# Antibody variants against transcription elongation factor 1 homolog

The target is transcription elongation factor 1 homolog: MGKRKSKRKAPTKAKAVMPLDTQFNCPFCNHERVCEVKMDREKNVGYISCRVCSEDFQTNINYLSEPIDVYSDWVDACEQANNA

The starting antibody Fv, numbered sequentially along each chain, is: VH: QVQLVQSGAEVKKPGSSVKVSCKASGGLFDDDIIGWVRQAPGQGLEWVGSVVLSSGVANYARKFQGRVTITADKSSNIAYMELTSLRFEDTAVYYCARVLKEYDEEIGFIFYHGMDVWGQGTTVTVSS VL: QSALTQPPSASGSPGQSVTISCTGTYNDMRNDNYLSWYQQHAGKVPKLMIFEVSKRPSGVPDRFSGSKSGNTASLTVSGLQAEDEADYYCSSRGLTRAIYVFGGGTKLTVL

Predicted starting complex, target first:
Amino acid sequence: MGKRKSKRKAPTKAKAVMPLDTQFNCPFCNHERVCEVKMDREKNVGYISCRVCSEDFQTNINYLSEPIDVYSDWVDACEQANNA
Amino acid sequence: QVQLVQSGAEVKKPGSSVKVSCKASGGLFDDDIIGWVRQAPGQGLEWVGSVVLSSGVANYARKFQGRVTITADKSSNIAYMELTSLRFEDTAVYYCARVLKEYDEEIGFIFYHGMDVWGQGTTVTVSS
Amino acid sequence: QSALTQPPSASGSPGQSVTISCTGTYNDMRNDNYLSWYQQHAGKVPKLMIFEVSKRPSGVPDRFSGSKSGNTASLTVSGLQAEDEADYYCSSRGLTRAIYVFGGGTKLTVL
């Protein structure tokens, strides 16, 4: 069985508005409320990115996971990568 | 359709600086990222850094931190890479490239990938 | 030395299949979005052949395919043709500092 094809498309315009309930401060560029979390509960993956510096991360989630858990995983992974 | 056209070849002395330009025909958008990649003679591809057009924030490979400045002028659709304190080992072809982006409508998120549009390259030769 | 490890060369006869490997650290390979392959003919600019592990940009023939298992990505070129003779680079983006990393390149020779 082949891989399921992506439904992603080339964007026609940049998104200008951050979702209010999922915004976090960027630990890399120190801008406030510029990191957006998206929870894909069908694929059990959480995504986070900074619209200012383009740093991003993804991690596995479960049904109990919340956006803050994705952010915390990101910070932890960055700390581990920097200490390695 | 975006095309990237770079400035011409440069011959520089050690210790000097070079500024390479990269003009986008067809325009650049706020959420575009322009990366810079170099290739020394007979060697592989090496990341230099990038700039996010919407914010002007640049990121640099650790090797170049402190010697490179990457900027963009949206009004003219030109990105720049300036490398200072040139050394003989900085001799390379310097490419600019646009990072491929996709919008995932189910997630409502822009995802970035590899570089899909490349400039023709700018040869920088550092010799005394 | 390169952040991602590729064999320095690979070869095959016309019509055969060749697979080029690319191995990195967990941190460099964990985000599938950035896992890409480039083709570079001598004297030419790199061309994106595969992105997001296995997707092809428009205009890239389906005889080029990609996969990943653990921290090792693979580019497979099937139905090998003379024009496939080129250098091939894998690339990804490390977890921190939004920097791309490249493999050292594989010179593919068509026999």
């Amino acid at each position: 069985m082949g891989k399921r094809k992506s439904k992603r498309k080339a964007p026609t315009k940049a998104k200008a508005v951050m979702p209010l309930d999922t915004q976090f401060n960027c630990p890399f560029c120190n801008h406030e409320r510029v990191c957006e979390v998206k929870m894909d509960r069908e694929k059990n993956v959480g995504y986070i990115s900074c619209r200012v510096c383009s740093e991003d991360f993804q991690t596995n989630i479960n049904y109990l996971s919340e956006p803050i858990d994705v952010y915390s995983d990101w910070v932890d992974a960055c700390e581990q990568a920097n200490n390695a | 359709q975006v095309q990237l056209v770079q400035s011409g070849a440069e011959v520089k002395k050690p210790g000097s600086s070079v500024k390479v330009s990269c003009k986008a025909s067809g325009g650049l958008f706020d959420d575009d990222i322009i990366g810079w990649v170099r290739q020394a003679p007979g060697q592989g591809l090496e990341w230099v850094g990038s700039v996010v057009l919407s914010s002007g924030v640049a990121n640099y490979a650790r090797k170049f931190q402190g010697r490179v400045t990457i900027t963009a002028d949206k009004s003219s659709n030109i990105a720049y890479m300036e490398l200072t304190s040139l050394r003989f080992e900085d001799t390379a072809v310097y490419y600019c490239a646009r990072v491929l982006k996709e919008y995932d409508e189910e997630i409502g998120f822009i995802f970035y990938h590899g570089m899909d549009v490349w400039g023709q390259g700018t040869t920088v030769t550092v010799s005394s | 030395q390169s952040a991602l490890t590729q064999p320095p060369s690979a070869s095959g006869s016309p019509g055969q299949s060749v697979t080029i490997s690319c191995t990195g650290t967990y941190n460099d390979m964990r985000n599938d979005n950035y896992l890409s392959w480039y083709q570079q003919h001598a004297g030419k600019v790199p061309k994106l052949m595969i992105f997001e592990v296995s997707k092809r940009p428009s205009g890239v023939p389906d005889r080029f395919s990609g996969s990943k298992s653990g921290n090792t990505a693979s580019l497979t070129v099937s139905g090998l043709q003379a024009e496939d003779e080129a250098d091939y680079y894998c690339s990804s983006r490390g977890l921190t500092r939004a920097i791309y990393v490249f493999g050292g390149g594989t010179k593919l020779t068509v026999l």

All structures and binding effects here are computed rather than measured, so they may be mistaken.

## 1. Heavy-chain position 31

The first replacement is D to E at heavy-chain position 31 in CDR-H1, where the aspartate only grazes target K13. Predicted affinity is essentially unchanged, and the starting design remains the baseline. E31 finds no lasting partner, although heavy-chain Y112 now rests against target S54. Lengthening an acid at the interface's edge seems to offer little.

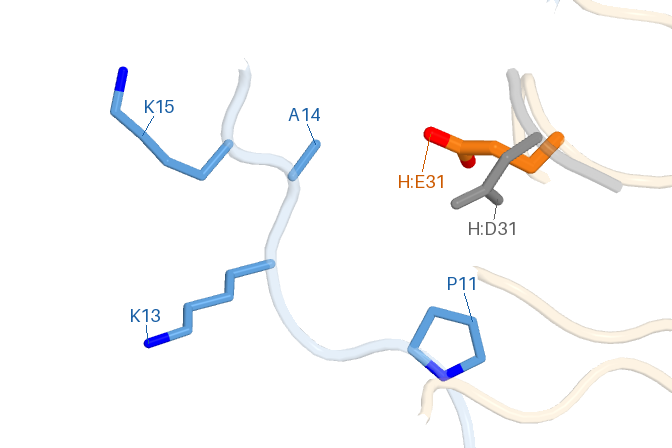
Heavy-chain D to E at position 31 near target K13 and K15, with the old side chain gray, the new one orange and target residues blue. Only one of the repeated predictions is pictured each time, with dashes for its possible hydrogen bonds; the text follows the consensus of the predictions, so the two can differ.

## 2. Heavy-chain positions 33 and 104

This variant combines I to Y at heavy-chain position 33 with D to W at heavy-chain position 104. I33 brushes target S54, while D104 in CDR-H3 forms a salt bridge with target R8. The variant is predicted to bind worse and is dropped. Its placement on the target is uncertain. Tryptophan cannot keep the salt bridge, and either ring might crowd its surroundings, but the effects cannot be separated.

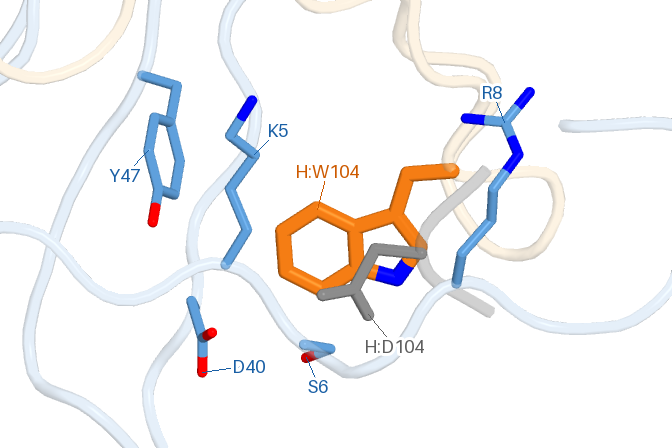
Heavy-chain D to W at position 104, with target R8, D40 and Y47.

## 3. Heavy-chain position 111 and light-chain position 93

F to N at heavy-chain position 111 comes with R to M at light-chain position 93. F111 in CDR-H3 lies against target R8 and Y47, and R93 in CDR-L3 lightly touches target S54, E55 and D56. The result is a poorer predicted binder, so the baseline stays. No reliable complex emerges. Losing an aromatic face beside Y47 or a positive charge near the acids could be responsible.

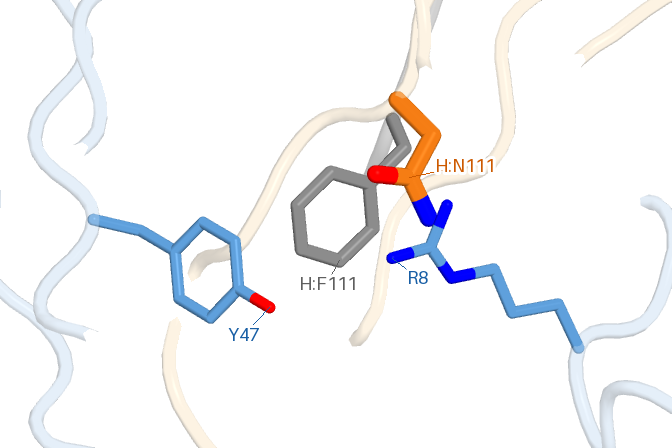
Heavy-chain F to N at position 111, overlaid on the baseline pose with target R8 and Y47.

## 4. Light-chain position 93

R to L at light-chain position 93 alone replaces the arginine that skims target S54, E55 and D56. This is predicted to weaken binding and is not kept. The model again cannot place the antibody reliably. Leucine has no charge to offer the acidic strand, suggesting that even a loosely contacting arginine can matter.

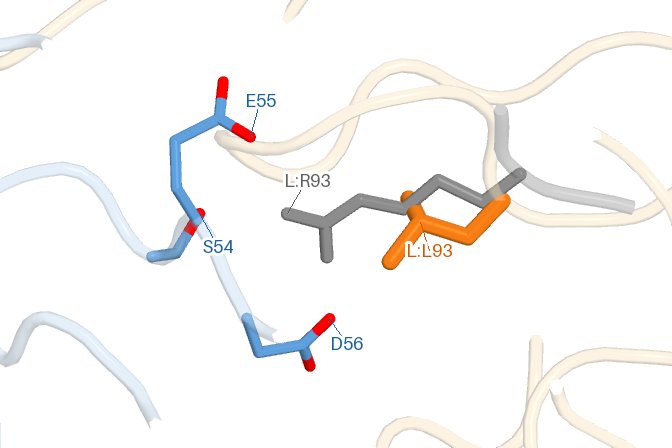
Light-chain R to L at position 93, overlaid on the baseline pose with target S54, E55 and D56.

## 5. Light-chain position 98

Next is A to I at light-chain position 98 in CDR-L3, where the alanine's backbone hydrogen-bonds to target E55. Predicted affinity rises, and this variant becomes the baseline. I98 keeps that bond and nestles against target S54 and E55, probably covering surface that alanine cannot reach. Heavy-chain Y112 also meets S54, while light-chain R97 loses its backbone bond to E55.

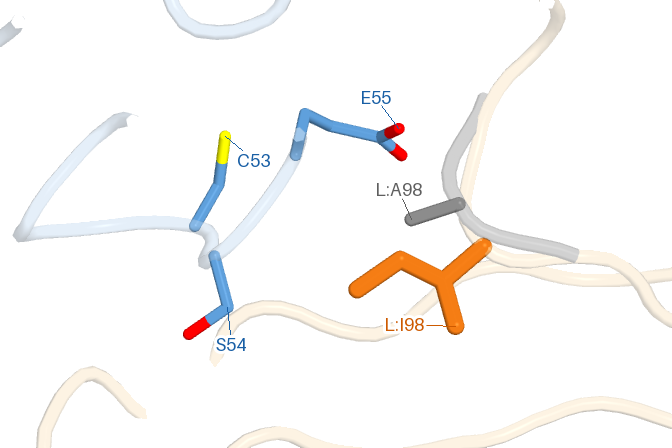
Light-chain A to I at position 98, with target C53, S54 and E55.

## 6. Light-chain positions 51 and 93

The light chain receives F to Y at position 51 and R to V at position 93. Framework residue F51 has no persistent target contact. In this baseline, R93 forms salt bridges with target E55 and D56 and hydrogen-bonds to the D56 backbone. The variant is predicted to bind much worse and is discarded. Its binding mode is unresolved. Valine cannot supply arginine's polar interactions, which fits the leucine result, though Y51 may contribute too.

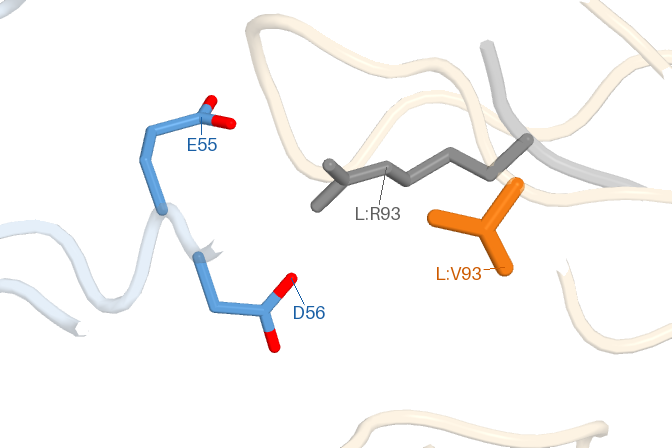
Light-chain R to V at position 93, overlaid on the baseline pose with target E55 and D56.

## 7. Heavy-chain position 111

F to W at heavy-chain position 111 enlarges the ring that sits against target R8 and Y47. Predicted affinity falls sharply, leaving the baseline in place. There is no dependable structure to inspect, but the site may fit phenylalanine too closely to accept another shape, even an aromatic one.

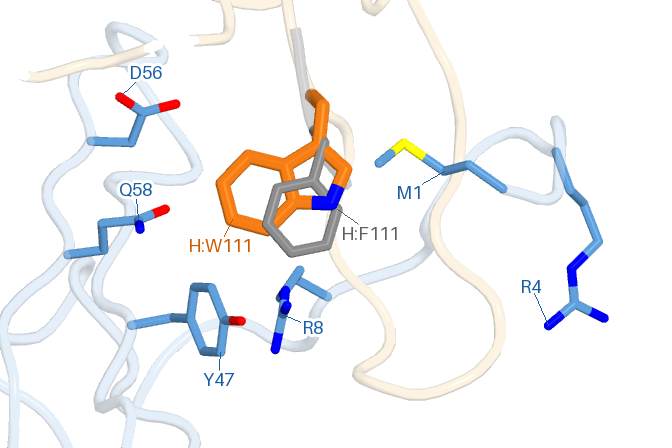
Heavy-chain F to W at position 111, with target R8, Y47, D56 and Q58.

## 8. Heavy-chain position 112

Y to L at heavy-chain position 112 changes the CDR-H3 residue resting on target S54. The variant is a better predicted binder and takes over as the baseline. L112 makes only glancing contact with target S54 and D56. Elsewhere, heavy-chain F29 meets target T12, heavy-chain D104 forms a salt bridge with target R4, and light-chain T96 settles against target C78, while light-chain Y34 stops leaning on D56. Leucine's own contacts do not explain the gain; its smaller size may let neighboring loops seat better.

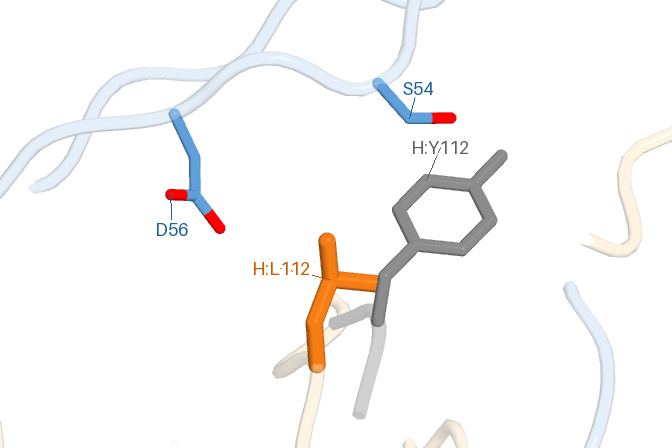
Heavy-chain Y to L at position 112, with target S54 and D56.

## 9. Light-chain position 96

T to S at light-chain position 96 removes a methyl group from the CDR-L3 residue lying against C78 in the target's helix. The replacement is predicted to weaken binding and is set aside. S96 merely brushes target F28, E55 and A81. The antibody moves, losing the heavy-chain F29 contact with target T12 and the heavy-chain D104 salt bridge to target R4. Threonine's methyl probably helps hold the loop against the helix.

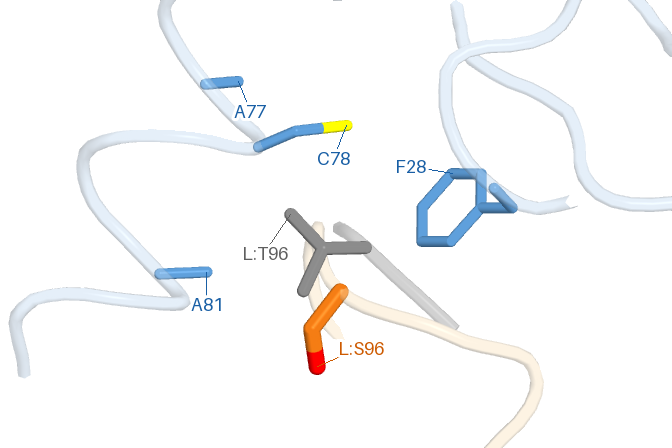
Light-chain T to S at position 96, with target F28, A77, C78 and A81.

## 10. Heavy-chain positions 29 and 52

This variant pairs F to W at heavy-chain position 29 with V to D at heavy-chain position 52. F29 contacts target T12, and V52 in CDR-H2 sits against target C53. It is a far poorer predicted binder, and the baseline holds. The antibody changes position, W29 has no stable partner, and D52 hydrogen-bonds to target S54. That bond may not repay the cost of putting a charge in a nonpolar contact, although W29 could share the blame.

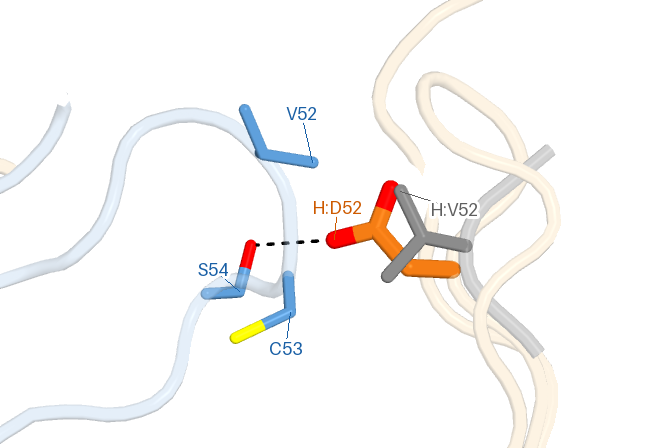
Heavy-chain V to D at position 52, with target V52, C53 and S54.

## 11. Light-chain position 33

N to D at light-chain position 33 alters a CDR-L1 residue that hydrogen-bonds to target Q58. Predicted affinity stays about level, and the replacement is not adopted. D33 keeps the bond, as either side chain can accept one. Light-chain T96 gains contacts with target F57 and W74, while light-chain R30 and N31 lose contacts with Q58 and light-chain Y34 loses its bond to target D56. These changes may roughly cancel.

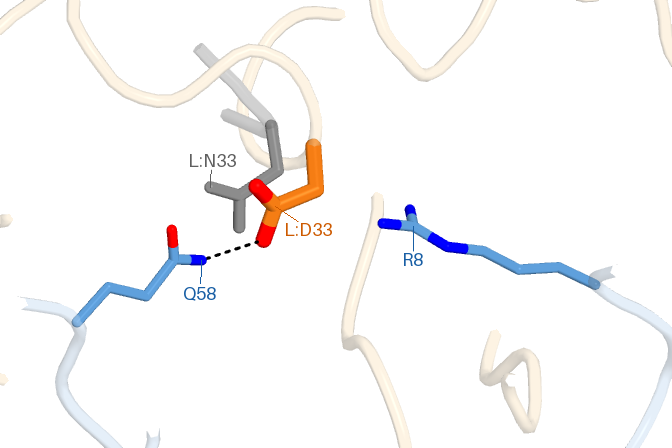
Light-chain N to D at position 33, with target R8 and Q58.

## 12. Heavy-chain positions 110 and 112

The heavy chain takes I to F at position 110 and L to F at position 112. I110 has no consistent target contact, and L112 grazes target S54 and D56. Together they are predicted to weaken binding greatly, and neither is kept. F110 still lacks a partner, while F112 presses against S54. The antibody repositions, gaining a bond from light-chain R93 to the D56 backbone but losing contacts with target T12, R4 and Q58. A ring at 112 may be unfavorable, as tyrosine suggests, but F110's share is unknown.

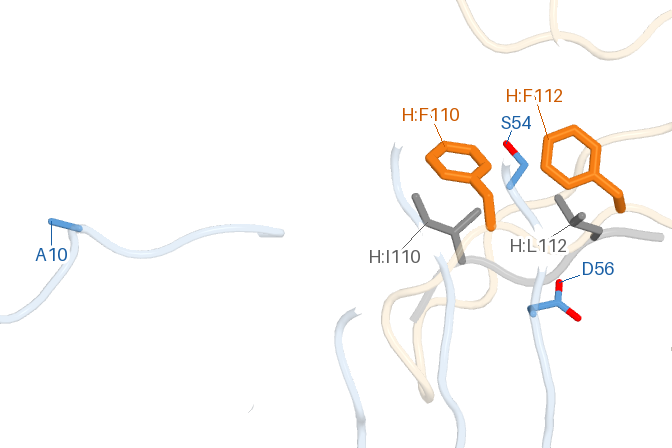
Heavy-chain I to F at position 110 and L to F at position 112, with target A10, S54 and D56.

## 13. Heavy-chain position 112

L to D at heavy-chain position 112 introduces an acid where leucine lightly touches target S54 and D56. Predicted affinity falls steeply, so leucine stays. D112 lies close to D56, and the displaced antibody loses contacts with target T12 and Q58. Repulsion between the acids is the likely cause: a smaller side chain is evidently not enough here.

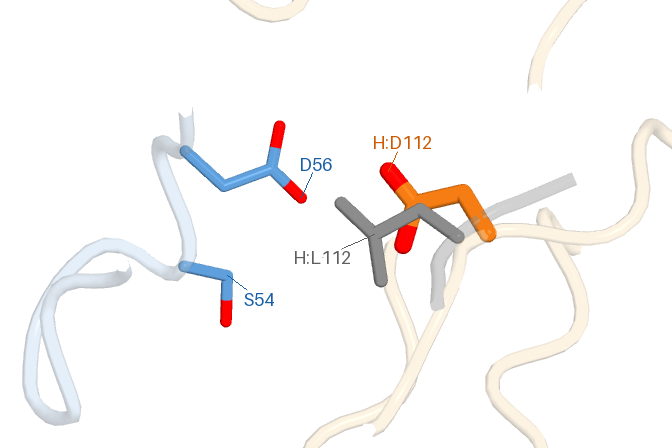
Heavy-chain L to D at position 112, with target S54 and D56.

## 14. Heavy-chain position 108 and light-chain position 31

G to D at heavy-chain position 108 accompanies N to V at light-chain position 31. G108 in CDR-H3 just reaches target K38, and N31 in CDR-L1 rests on target Q58. The variant is predicted to bind better and becomes the baseline.

D108 lies along K38 and forms a salt bridge with it, while V31 keeps the Q58 contact. As the antibody resettles, light-chain T96 meets target F57 and hydrogen-bonds through its backbone to target W74. The T12 contact is lost, as are the bonds from light-chain R30 to Q58 and light-chain Y34 to target D56. The new charge pair is a plausible benefit, but neither replacement is tested alone.

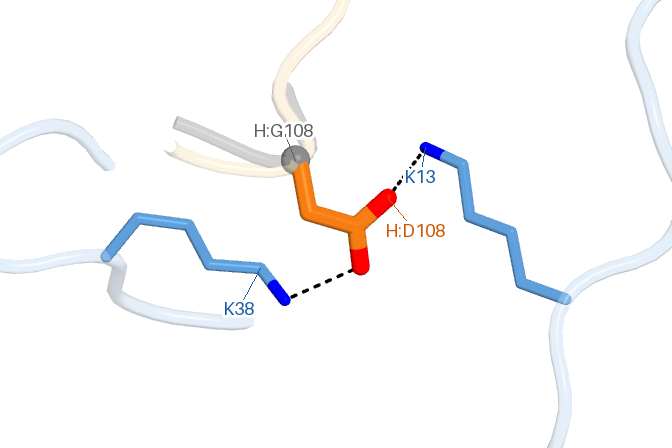
Heavy-chain G to D at position 108, with target K13 and K38.

## 15. Heavy-chain positions 105 and 111

E to G at heavy-chain position 105 is combined with F to Y at heavy-chain position 111. E105 skims target G2, K3 and K5, and F111 lies against target Y47. This variant is predicted to bind much worse and is dropped. G105 holds no target contact and Y111 still meets Y47, but the antibody moves and heavy-chain D108 no longer lies along target K38. Glycine may loosen the loop or forfeit attraction to the lysines, or the added hydroxyl may fit poorly.

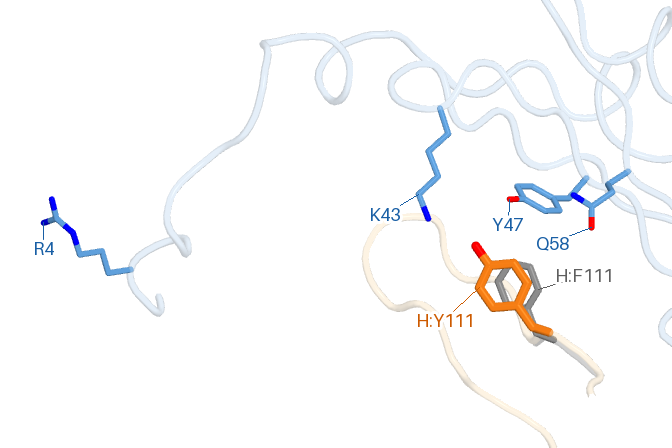
Heavy-chain F to Y at position 111, with target R4, Y47 and Q58.

## What the predictions favor

Variant 14 is the best design overall, predicted to bind far better than the start, with a confidently modelled interface. It carries heavy-chain G to D at 108 and Y to L at 112, plus light-chain N to V at 31 and A to I at 98.

Its sequence is: VH: QVQLVQSGAEVKKPGSSVKVSCKASGGLFDDDIIGWVRQAPGQGLEWVGSVVLSSGVANYARKFQGRVTITADKSSNIAYMELTSLRFEDTAVYYCARVLKEYDEEIDFIFLHGMDVWGQGTTVTVSS VL: QSALTQPPSASGSPGQSVTISCTGTYNDMRVDNYLSWYQQHAGKVPKLMIFEVSKRPSGVPDRFSGSKSGNTASLTVSGLQAEDEADYYCSSRGLTRIIYVFGGGTKLTVL

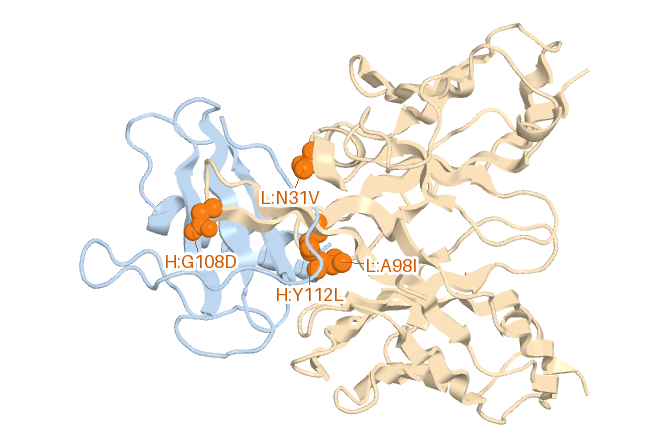
The final complex, with the target pale blue, the antibody pale orange and side chains that differ from the start as orange spheres.

Along the target strand from S54 to Q58, the predictions favor a positive charge at light-chain 93 facing D56 and a branched hydrophobic residue at light-chain 98 over S54 and E55. Light-chain R97 pairs with E55, and light-chain 33 bonds to Q58 as either asparagine or aspartate. Against the helix bearing W74 and C78, light-chain 96 prefers threonine to serine.

On the heavy chain, I107, F109 and F111 cover target Y47, while nonpolar V52 and V57 meet target C53. An acid at heavy-chain 108 complements target K38, though its benefit is predicted only together with light-chain V31. Heavy-chain 112 does best with moderately sized, uncharged leucine.

The predictions argue against removing light-chain R93, placing an acid beside target D56, or exchanging heavy-chain F111 for tryptophan. Other replacements at 111, phenylalanine at 112 and aspartate at heavy-chain 52 also look risky, though each appears only alongside another change.